# Substitutions in an antibody Fv against a Bdellovibrio ferredoxin domain protein

The target is a (2Fe-2S) ferredoxin domain-containing protein from Bdellovibrio.

Target sequence: MKHEENPWSKGIVLICTKCHKSISPKLLEEEGNSADNLKMFLKKSFKESGDGSKIRVVTTSCLDVCIDDTQAVTFASTEGETETFAIHPEKDREKLLKHLYQKIK

Starting Fv, with its heavy (HC) and light (LC) chains each numbered sequentially: VH: EVQLVESGGGLVQPGGSLRLSCAASGFTISTYFIHWVRQAPGKGLEWVASIRSSIDSTYYADSVKGRFTISADTSKNTAYLQMNSLRAEDTAVYYCARLDLFQEPGKNYWGQGTLVTVSS VL: DIQMTQSPSSLSASVGDRVTITCRASQSIDDLLAWYQQKPGKAPKLLIYSATTLQSGVPSRFSGSRSGTDFTLTISSLQPEDFATYYCQQYYSMPLTFGQGTKVEIK

Computed backbone of the complex, before any changes:
């Protein structure tokens, strides 16, 4: 087994695709899966700021954290810490983004 | 209609200070990068500084680090460029711009520019 | 820092000519390159983004291409209103950097 270095220097964001089915449609303005929309928003922001190599954003199946009407998101730091959030995938995306920028400084 | 309007340019002596303003309308300034780009007379475009205040992110060109400070006031929907220790080579037309090439590609907005002249 | 080397610095051409302007990036920038047109006394106007995507409202005689770190703006049939200075700009990373510019003069 060969040790390989992570291509992302600060961490990885995991966004649960299954949460969308548990979010009331009336809470969402955007069409499409809420996890995919949030992924694109975060990835584009990190690319625009030149931080794309620090942090990877992926969607995944269940994280076992789905709470009705929320989007589960996990951040796993390369320093070994993990955080899991239950957020509104549209209204809380700027707050999540601000938090992630602090983590990858 | 998205608009950016620069103000605050003028004549200033070397070593002096000046504050430029970039008033935004038609969008919320804090959730976008706002860039200052300058152009010396007869010369090309030079990026100066950028801010996205919603994520506490600022960037500066090496030529202005330590002398210029970019900021934003969300209540006034306005970005600022505080220019200190001005030099003759800072003489330029200063543009503010929203260069949205990622989230909404092609949404590219520039002000008309404000002239800064640094001369004895 | 990523340097953008633009050529030529100036050119003269006749109406109807095919005009080609090139930019070379000092490192890989993927397709994250924009082309701008600037007329005297005016702010720059975006022509092309993502190296090849034509901005809405820009005439189809403008096109962009990429080969590795070499980028090209082409005007297929030069018109009198195309008298301007053209700049490339990389947006792969900050500091954002522009090419030196190419002044296009109509004979």
């Amino acid at each position: 087994m060969k040790h390989e270095e992570n291509p992302w220097s600060k961490g990885i964001v995991l966004i649960c695709t299954k949460c969308h089915k548990s979010i009331s449609p009336k809470l969402l303005e955007e069409e499409g899966n809420s996890a995919d929309n949030l992924k694109m928003f975060l990835k584009k922001s990190f690319k625009e700021s030149g931080d794309g190599s620090k942090i990877r954003v992926v969607t995944t199946s269940c994280l076992d954290v789905c709470i009705d009407d929320t989007q589960a998101v996990t951040f796993a730091s390369t320093e070994g810490e993990t955080e899991t959030f239950a957020i509104h995938p549209e209204k809380d995306r700027e707050k999540l983004l601000k938090h992630l920028y602090q983590k990858i400084k | 209609e998205v608009q950016l309007v620069e103000s605050g340019g003028g004549l200033v002596q070397p070593g002096g200070s000046l504050r430029l303003s970039c008033a935004a309308s038609g969008f919320t300034i804090s959730t976008y990068f706002i860039h200052w780009v300058r152009q010396a007379p007869g010369k090309g475009l030079e990026w100066v500084a950028s801010i996205r205040s919603s994520i506490d992110s600022t960037y500066y060109a090496d030529s202005v680090k330590g002398r210029f400070t970019i900021s934003a006031d969300t209540s006034k929907n306005t970005a600022y460029l505080q220019m200190n220790s001005l030099r003759a080579e800072d003489t330029a037309v200063y543009y503010c711009a929203r260069l949205d090439l990622f989230q909404e590609p092609g949404k590219n907005y520039w002000g008309q520019g404000t002239l800064v002249t640094v001369s004895s | 820092d990523i340097q953008m080397t633009q050529s030529p610095s100036s050119l003269s051409a006749s109406v109807g000519d095919r005009v080609t302007i090139t930019c070379r990036a000092s490192q890989s920038i993927d397709d994250l390159l924009a082309w701008y047109q600037q007329k005297p006394g005016k702010a720059p106007k975006l022509l092309i983004y993502s190296a090849t995507t034509l901005q809405s409202g820009v005439p189809s005689r403008f096109s962009g291409s990429r080969s590795g770190t070499d980028f090209t703006l082409t005007i297929s049939s030069l018109q009198p209103e195309d008298f301007a200075t053209y700049y490339c700009q990389q947006y792969y990373s900050m500091p954002l950097t522009f090419g030196q510019g190419t002044k296009v003069e109509i004979k």

All structures and binding changes here are computed predictions, not measurements.

## Round 1

Does the antibody bind better with HC T31H/F102D/Q103I and LC L32E? No, it is predicted to bind far worse.

In the starting design, HC Thr31 rests against target Glu94, and HC Phe102 against target Lys47 and Glu48. HC Gln103 lies along target Phe41 and Lys44, hydrogen bonding to the former's backbone, while LC Leu32 grazes target Lys47. The variant cannot be placed reliably. Trading an aromatic ring for an acid beside a glutamate may hurt, but any of the four substitutions could contribute.

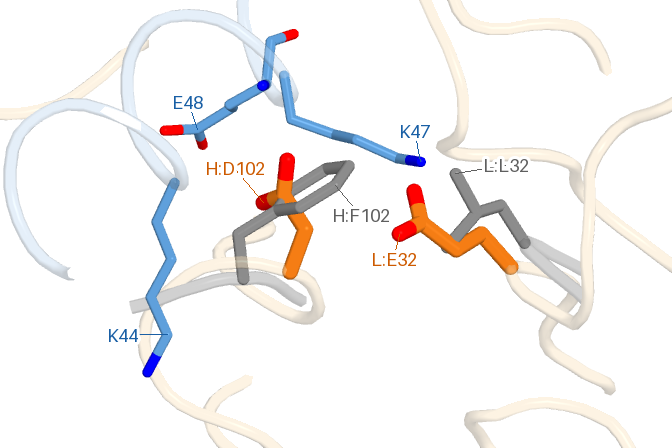
HC F102D and LC L32E overlaid on the earlier pose near target Lys44, Lys47 and Glu48, with old side chains gray, new ones orange and target residues blue. Throughout, dashed lines are the polar contacts of just the one model drawn; a bond that most other predictions lack is treated as absent in the text.

## Round 2

What does HC R52T/Q103W do to binding? It severely impairs predicted binding.

HC Arg52 hydrogen bonds to target Ser45 and forms a salt bridge with target Glu94, linking two helical stretches. Threonine has neither the reach nor the charge for that job, and tryptophan adds bulk at HC 103. With no dependable structure for the variant, either explanation remains an inference.

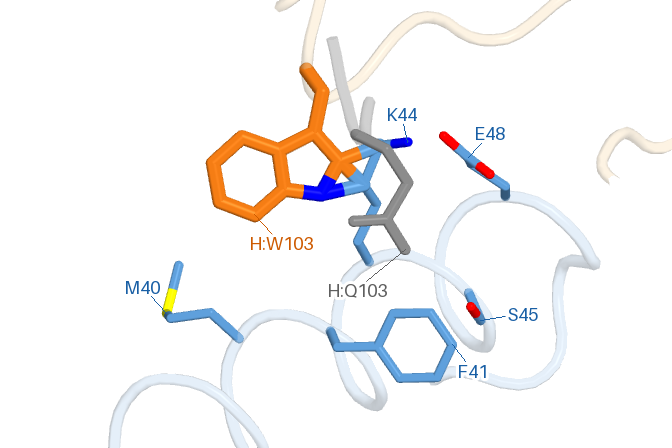
HC Q103W beside target Phe41, Lys44, Ser45 and Glu48.

## Round 3

Is binding impaired by HC D56N with LC D30Y? Yes, the prediction is much poorer.

HC Asp56 pairs with target Lys98, and LC Asp30 just reaches target Lys47. Both substitutions remove a negative charge near a lysine, which plausibly weakens attraction, although the new contacts are uncertain.

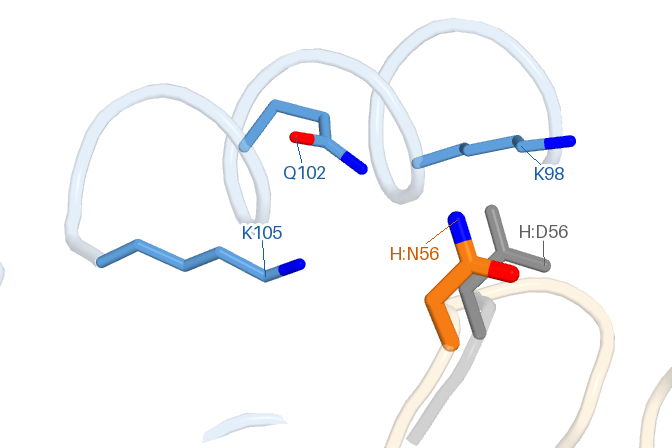
HC D56N with target Lys98, Gln102 and Lys105.

## Round 4

Assume LC M94Y is introduced. Is binding predicted to drop? No, it is predicted to rise, and this variant becomes the working design.

The tyrosine, like the methionine, only brushes target Glu48. Elsewhere, HC Asp56 gains a salt bridge to target Lys105, while HC Ser54 loses its hydrogen bond to target Glu94. These contacts do not clearly explain the gain.

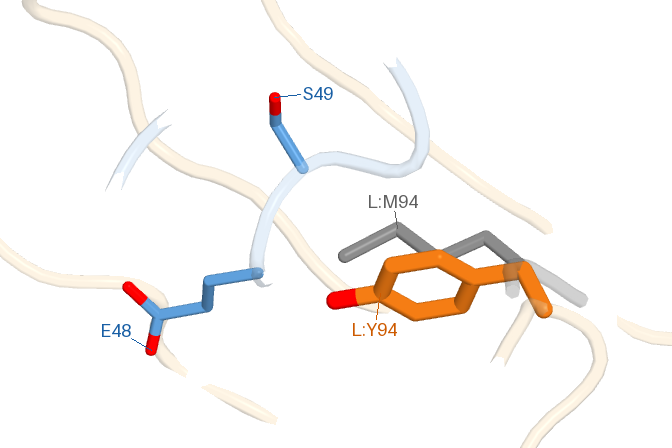
LC M94Y next to target Glu48 and Ser49.

## Round 5

Is there any binding penalty from HC D56G/Q103R/E104R/G106A? Yes, a large one is predicted.

Glycine at HC 56 gives up the salt bridge to target Lys105. Arginine at HC 103 loses the glutamine's hold on target Phe41 and Lys44, perhaps because the lysine repels it. HC positions 104 and 106 make no lasting contact before or after, so suspicion falls on the first two substitutions.

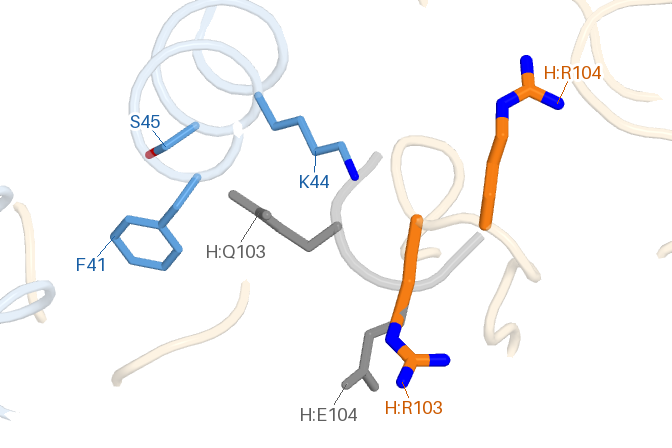
HC Q103R/E104R with target Phe41, Lys44 and Ser45.

## Round 6

Does the antibody bind better with HC F33L/S57A/E104R/G106A? Yes, predicted binding improves, and all four join the working design.

HC Leu33 keeps the phenylalanine's contact with target Glu48 but not Ser49. At HC 57, a serine that skimmed target Ser49 becomes an alanine nestled against target Tyr101. HC Arg52 adds a salt bridge to target Glu48, HC Ser54 regains target Glu94, and HC Ile55 meets target Lys98. In exchange, HC Asp56 lets go of target Lys105, and HC Gln103 of target Phe41.

The second HC binding loop may be seated better, though no single substitution can claim the credit. HC E104R/G106A is tolerated here, which suggests it was not the main trouble in round 5.

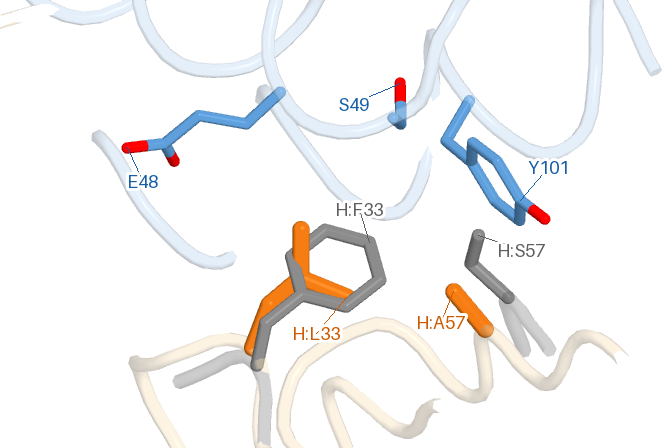
HC F33L/S57A facing target Glu48, Ser49 and Tyr101.

## Round 7

What does HC R52L do to binding? It sharply weakens modelled binding.

This time the arginine changes alone. It has been engaging target Ser45, Glu48 and Glu94, and leucine can supply neither a side-chain hydrogen bond nor a salt bridge. No convincing complex emerges, consistent with HC Arg52 acting as an anchor.

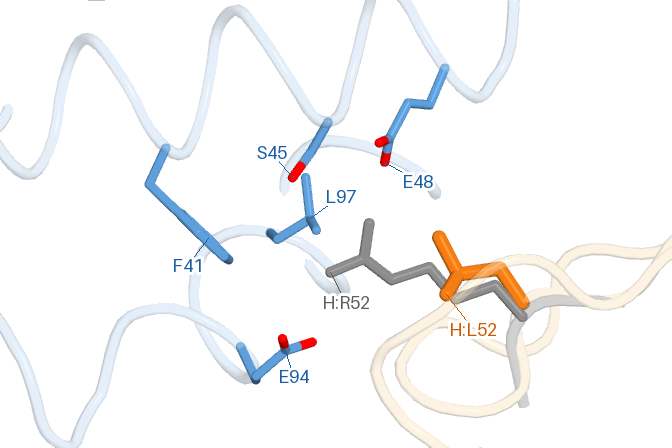
HC R52L superimposed on the earlier pose among target Ser45, Glu48 and Glu94.

## Round 8

Is binding impaired by HC L33H/R52F/Y59E/Q103E? Yes, heavily, according to the prediction.

Beforehand, HC Leu33 touches target Glu48, HC Tyr59 hydrogen bonds to target Tyr101 and the Ser49 backbone, and HC Gln103 leans on target Lys44. Where the variant would sit is unclear. Given round 7, losing HC Arg52 could be enough, so we learn little about the other three.

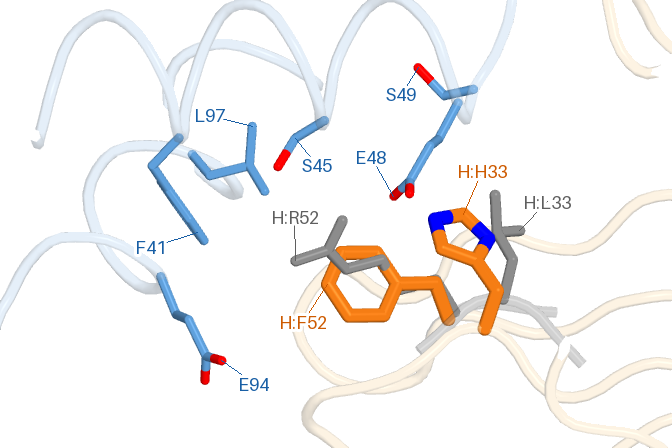
HC L33H/R52F near target Ser45, Glu48, Ser49 and Glu94.

## Round 9

Suppose HC S54R/F102K is introduced. Is binding predicted to drop? Yes, steeply.

Little HC Ser54 hydrogen bonds to target Glu94, and HC Phe102 covers target Lys47 and Glu48. Positive charges might seem suited to those glutamates, yet the variant finds no trustworthy binding position. Arginine may be too large for the serine's place, and lysine sacrifices the ring while approaching target Lys47.

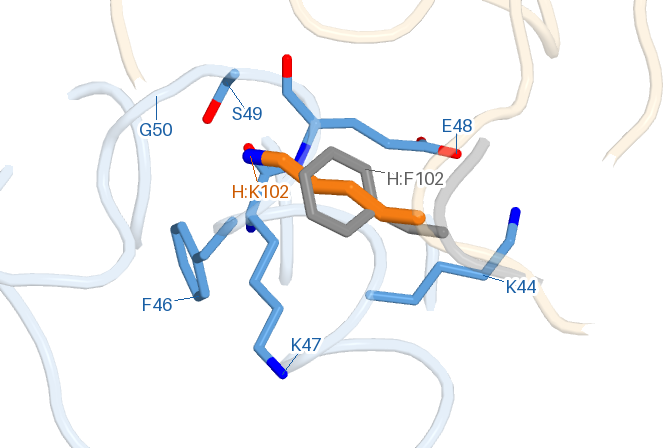
HC F102K mapped onto the earlier pose beside target Lys44, Lys47 and Glu48.

## Round 10

Any binding penalty from HC A57L/Y59K? None; a gain is predicted, and the working design takes both.

HC Leu57 spans target Ser49 and Tyr101, where alanine reached only the tyrosine. HC Lys59 still lies against target Ser49 and bonds to its backbone, though the hydrogen bond to target Tyr101 goes. LC Tyr94 also settles against target Gly50. Fuller packing probably helps, but the two substitutions are not tested separately.

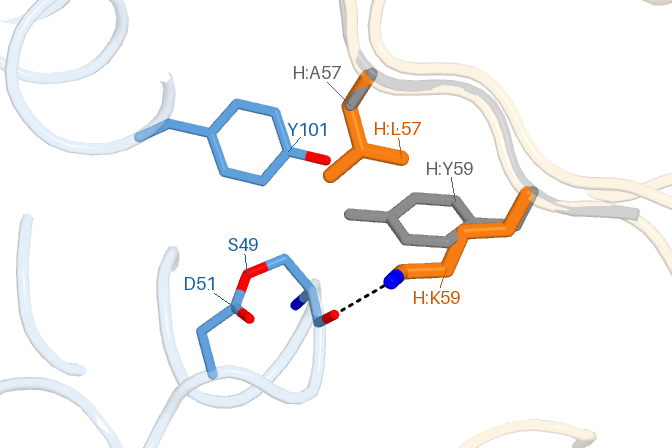
HC A57L/Y59K with target Ser49, Asp51 and Tyr101.

## Round 11

Does the antibody bind better with HC S54D? No, computed binding is far worse.

The serine hydroxyl can donate a hydrogen bond to target Glu94, whereas a charged aspartate cannot, and it makes only glancing contact with target Glu94 and Lys98. HC Thr31 also loses target Glu94, and HC Arg52 loses both salt bridges. Repulsion from one added acid seems to unsettle the whole network.

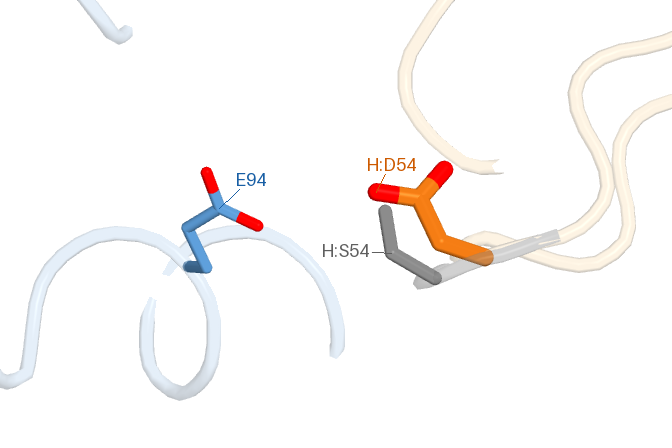
HC S54D opposite target Glu94.

## Round 12

What does HC L57S/F102R/Q103R with LC Q55D do to binding? It is expected to impair it greatly.

The substitutions remove the leucine spanning target Ser49 and Tyr101, the ring over target Lys47 and Glu48, and a glutamine now hydrogen bonded to target Lys44. LC Gln55 has no stable contact to lose. The new arrangement is unresolved, but lost packing and two arginines near target lysines are both plausible costs.

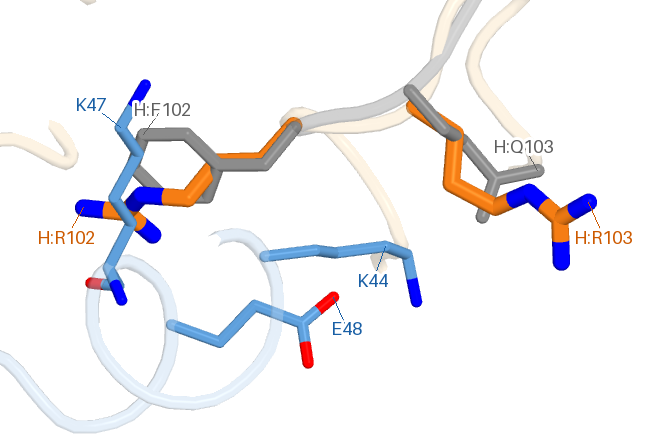
HC F102R/Q103R overlaid on the earlier pose by target Lys44, Lys47 and Glu48.

## Round 13

Is binding impaired by HC I55Y/D56A/L57I with LC Y94D? Yes, the predicted loss is large.

HC Ile55 fits against target Leu97, Lys98 and Tyr101, with its backbone bonded to target Gln102. HC Asp56 pairs with target Lys98, HC Leu57 covers target Ser49 and Tyr101, and LC Tyr94 meets target residues 48 to 50. Changing so much shape and charge may spoil this fit, though without a credible pose we cannot say where.

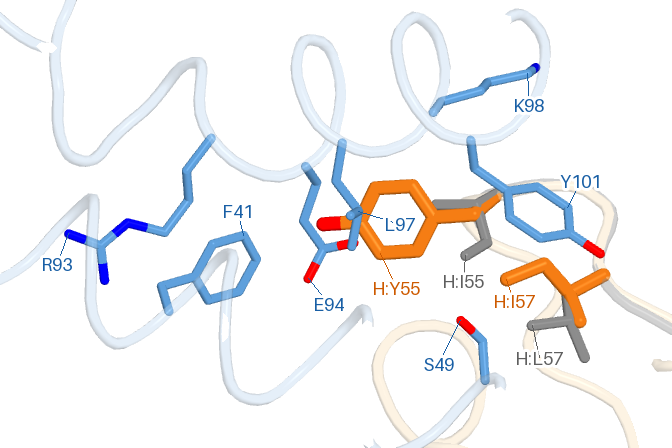
HC I55Y/L57I placed on the earlier pose near target Ser49, Leu97, Lys98 and Tyr101.

## Round 14

Assume HC Q103D is introduced. Is binding predicted to drop? No, it stays about level, and the working design keeps its glutamine.

Aspartate replaces the hydrogen bond and packing at target Lys44 with a salt bridge, but it also sits near target Glu48. Attraction and repulsion may roughly cancel.

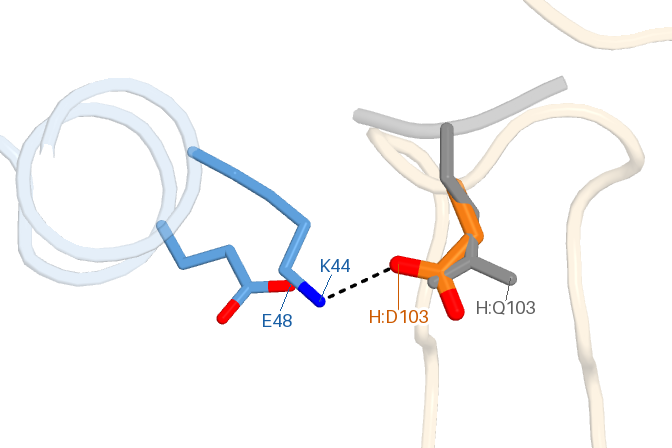
HC Q103D with target Lys44 and Glu48.

## Round 15

Any binding penalty from LC Y94K? Yes, predicted binding is weaker.

Lysine preserves the tyrosine's hydrogen bond to the backbone of target Glu48 but loses its packing on target Ser49 and Gly50. HC Lys59 gains a salt bridge to target Asp51, yet nears target Lys54 and stops resting on target Ser49. HC Arg52 loses its bridge to target Glu48, and HC Ile55 its bond to target Gln102. The ring may therefore help position the wider interface.

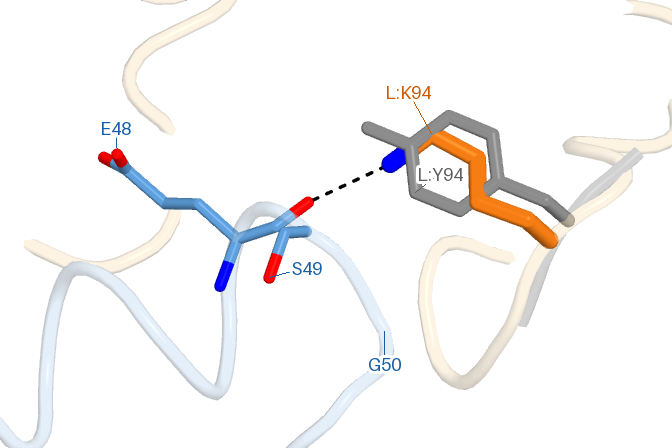
LC Y94K alongside target Glu48, Ser49 and Gly50.

## Round 16

Does the antibody bind better with HC D100N? No, the prediction is about the same, and the aspartate stays.

Asparagine turns a like-charge encounter with target Glu48 into a hydrogen bond. However, HC Arg52 loses its salt bridge to that glutamate, and HC Gln103 its packing against target Lys44, which may offset the benefit.

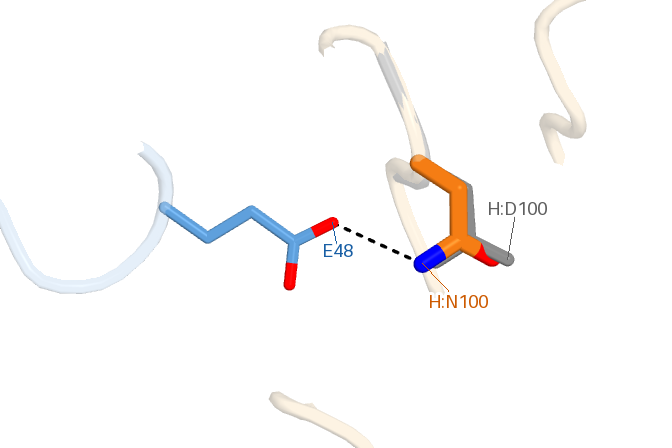
HC D100N next to target Glu48.

## Round 17

What does HC R52M/S54Q/K59Q/Q103E do to binding? It makes predicted binding far weaker.

HC Met52 holds none of the arginine's contacts, and HC Gln54 touches target Glu94 without the serine's hydrogen bond. HC Gln59 retains the bond to the target Ser49 backbone, while HC Glu103 pairs with target Lys44 but lies near Glu48. HC Thr31, Ile55 and Leu57 each lose a contact, although HC Asp56 gains packing on target Lys98. The missing arginine is the likeliest cause, given round 7.

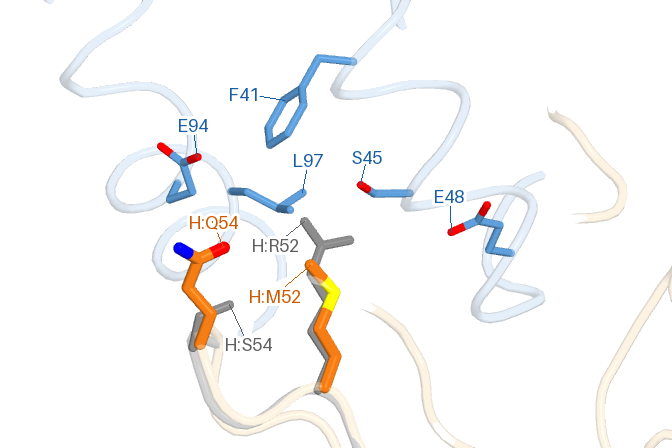
HC R52M/S54Q among target Ser45, Glu48 and Glu94.

## What does this target want from a binder?

The best design is the working design from round 10, carrying HC F33L/S57L/Y59K/E104R/G106A and LC M94Y. It is predicted to bind far better than the start, with a confidently modelled interface.

Final sequence: VH: EVQLVESGGGLVQPGGSLRLSCAASGFTISTYLIHWVRQAPGKGLEWVASIRSSIDLTKYADSVKGRFTISADTSKNTAYLQMNSLRAEDTAVYYCARLDLFQRPAKNYWGQGTLVTVSS VL: DIQMTQSPSSLSASVGDRVTITCRASQSIDDLLAWYQQKPGKAPKLLIYSATTLQSGVPSRFSGSRSGTDFTLTISSLQPEDFATYYCQQYYSYPLTFGQGTKVEIK

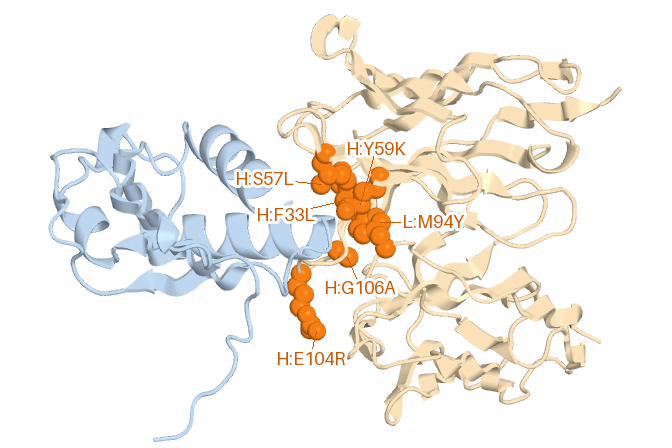
The final complex, with the target pale blue, the binder pale orange and side chains that differ from the start as orange spheres.

The predictions favor arginine at HC 52, joining target Ser45, Glu48 and Glu94, with a small hydrogen bond donor, serine, at HC 54. Every variant that replaces either fares far worse. They also favor tyrosine over methionine or lysine at LC 94, beside target Glu48 to Gly50. Single substitutions support all three choices.

Less directly, grouped substitutions favor aliphatic side chains at HC 55 and 57 around target Tyr101, an acid at HC 56 near target Lys98, and an aromatic ring at HC 102 over target Lys47 and Glu48. Leucine serves at HC 33, as does lysine at HC 59, which reaches the target Ser49 backbone. HC 100 accepts aspartate or asparagine, and HC 103 glutamine or aspartate.

The predictions argue against an acid at HC 54 and, more tentatively, against a charge at HC 102, arginine at HC 103 or a neutral residue at HC 56. Lysines and glutamates lie close together on this target, so a new salt bridge is no guarantee of better predicted binding. The favored designs add packing while keeping the network around HC Arg52 intact.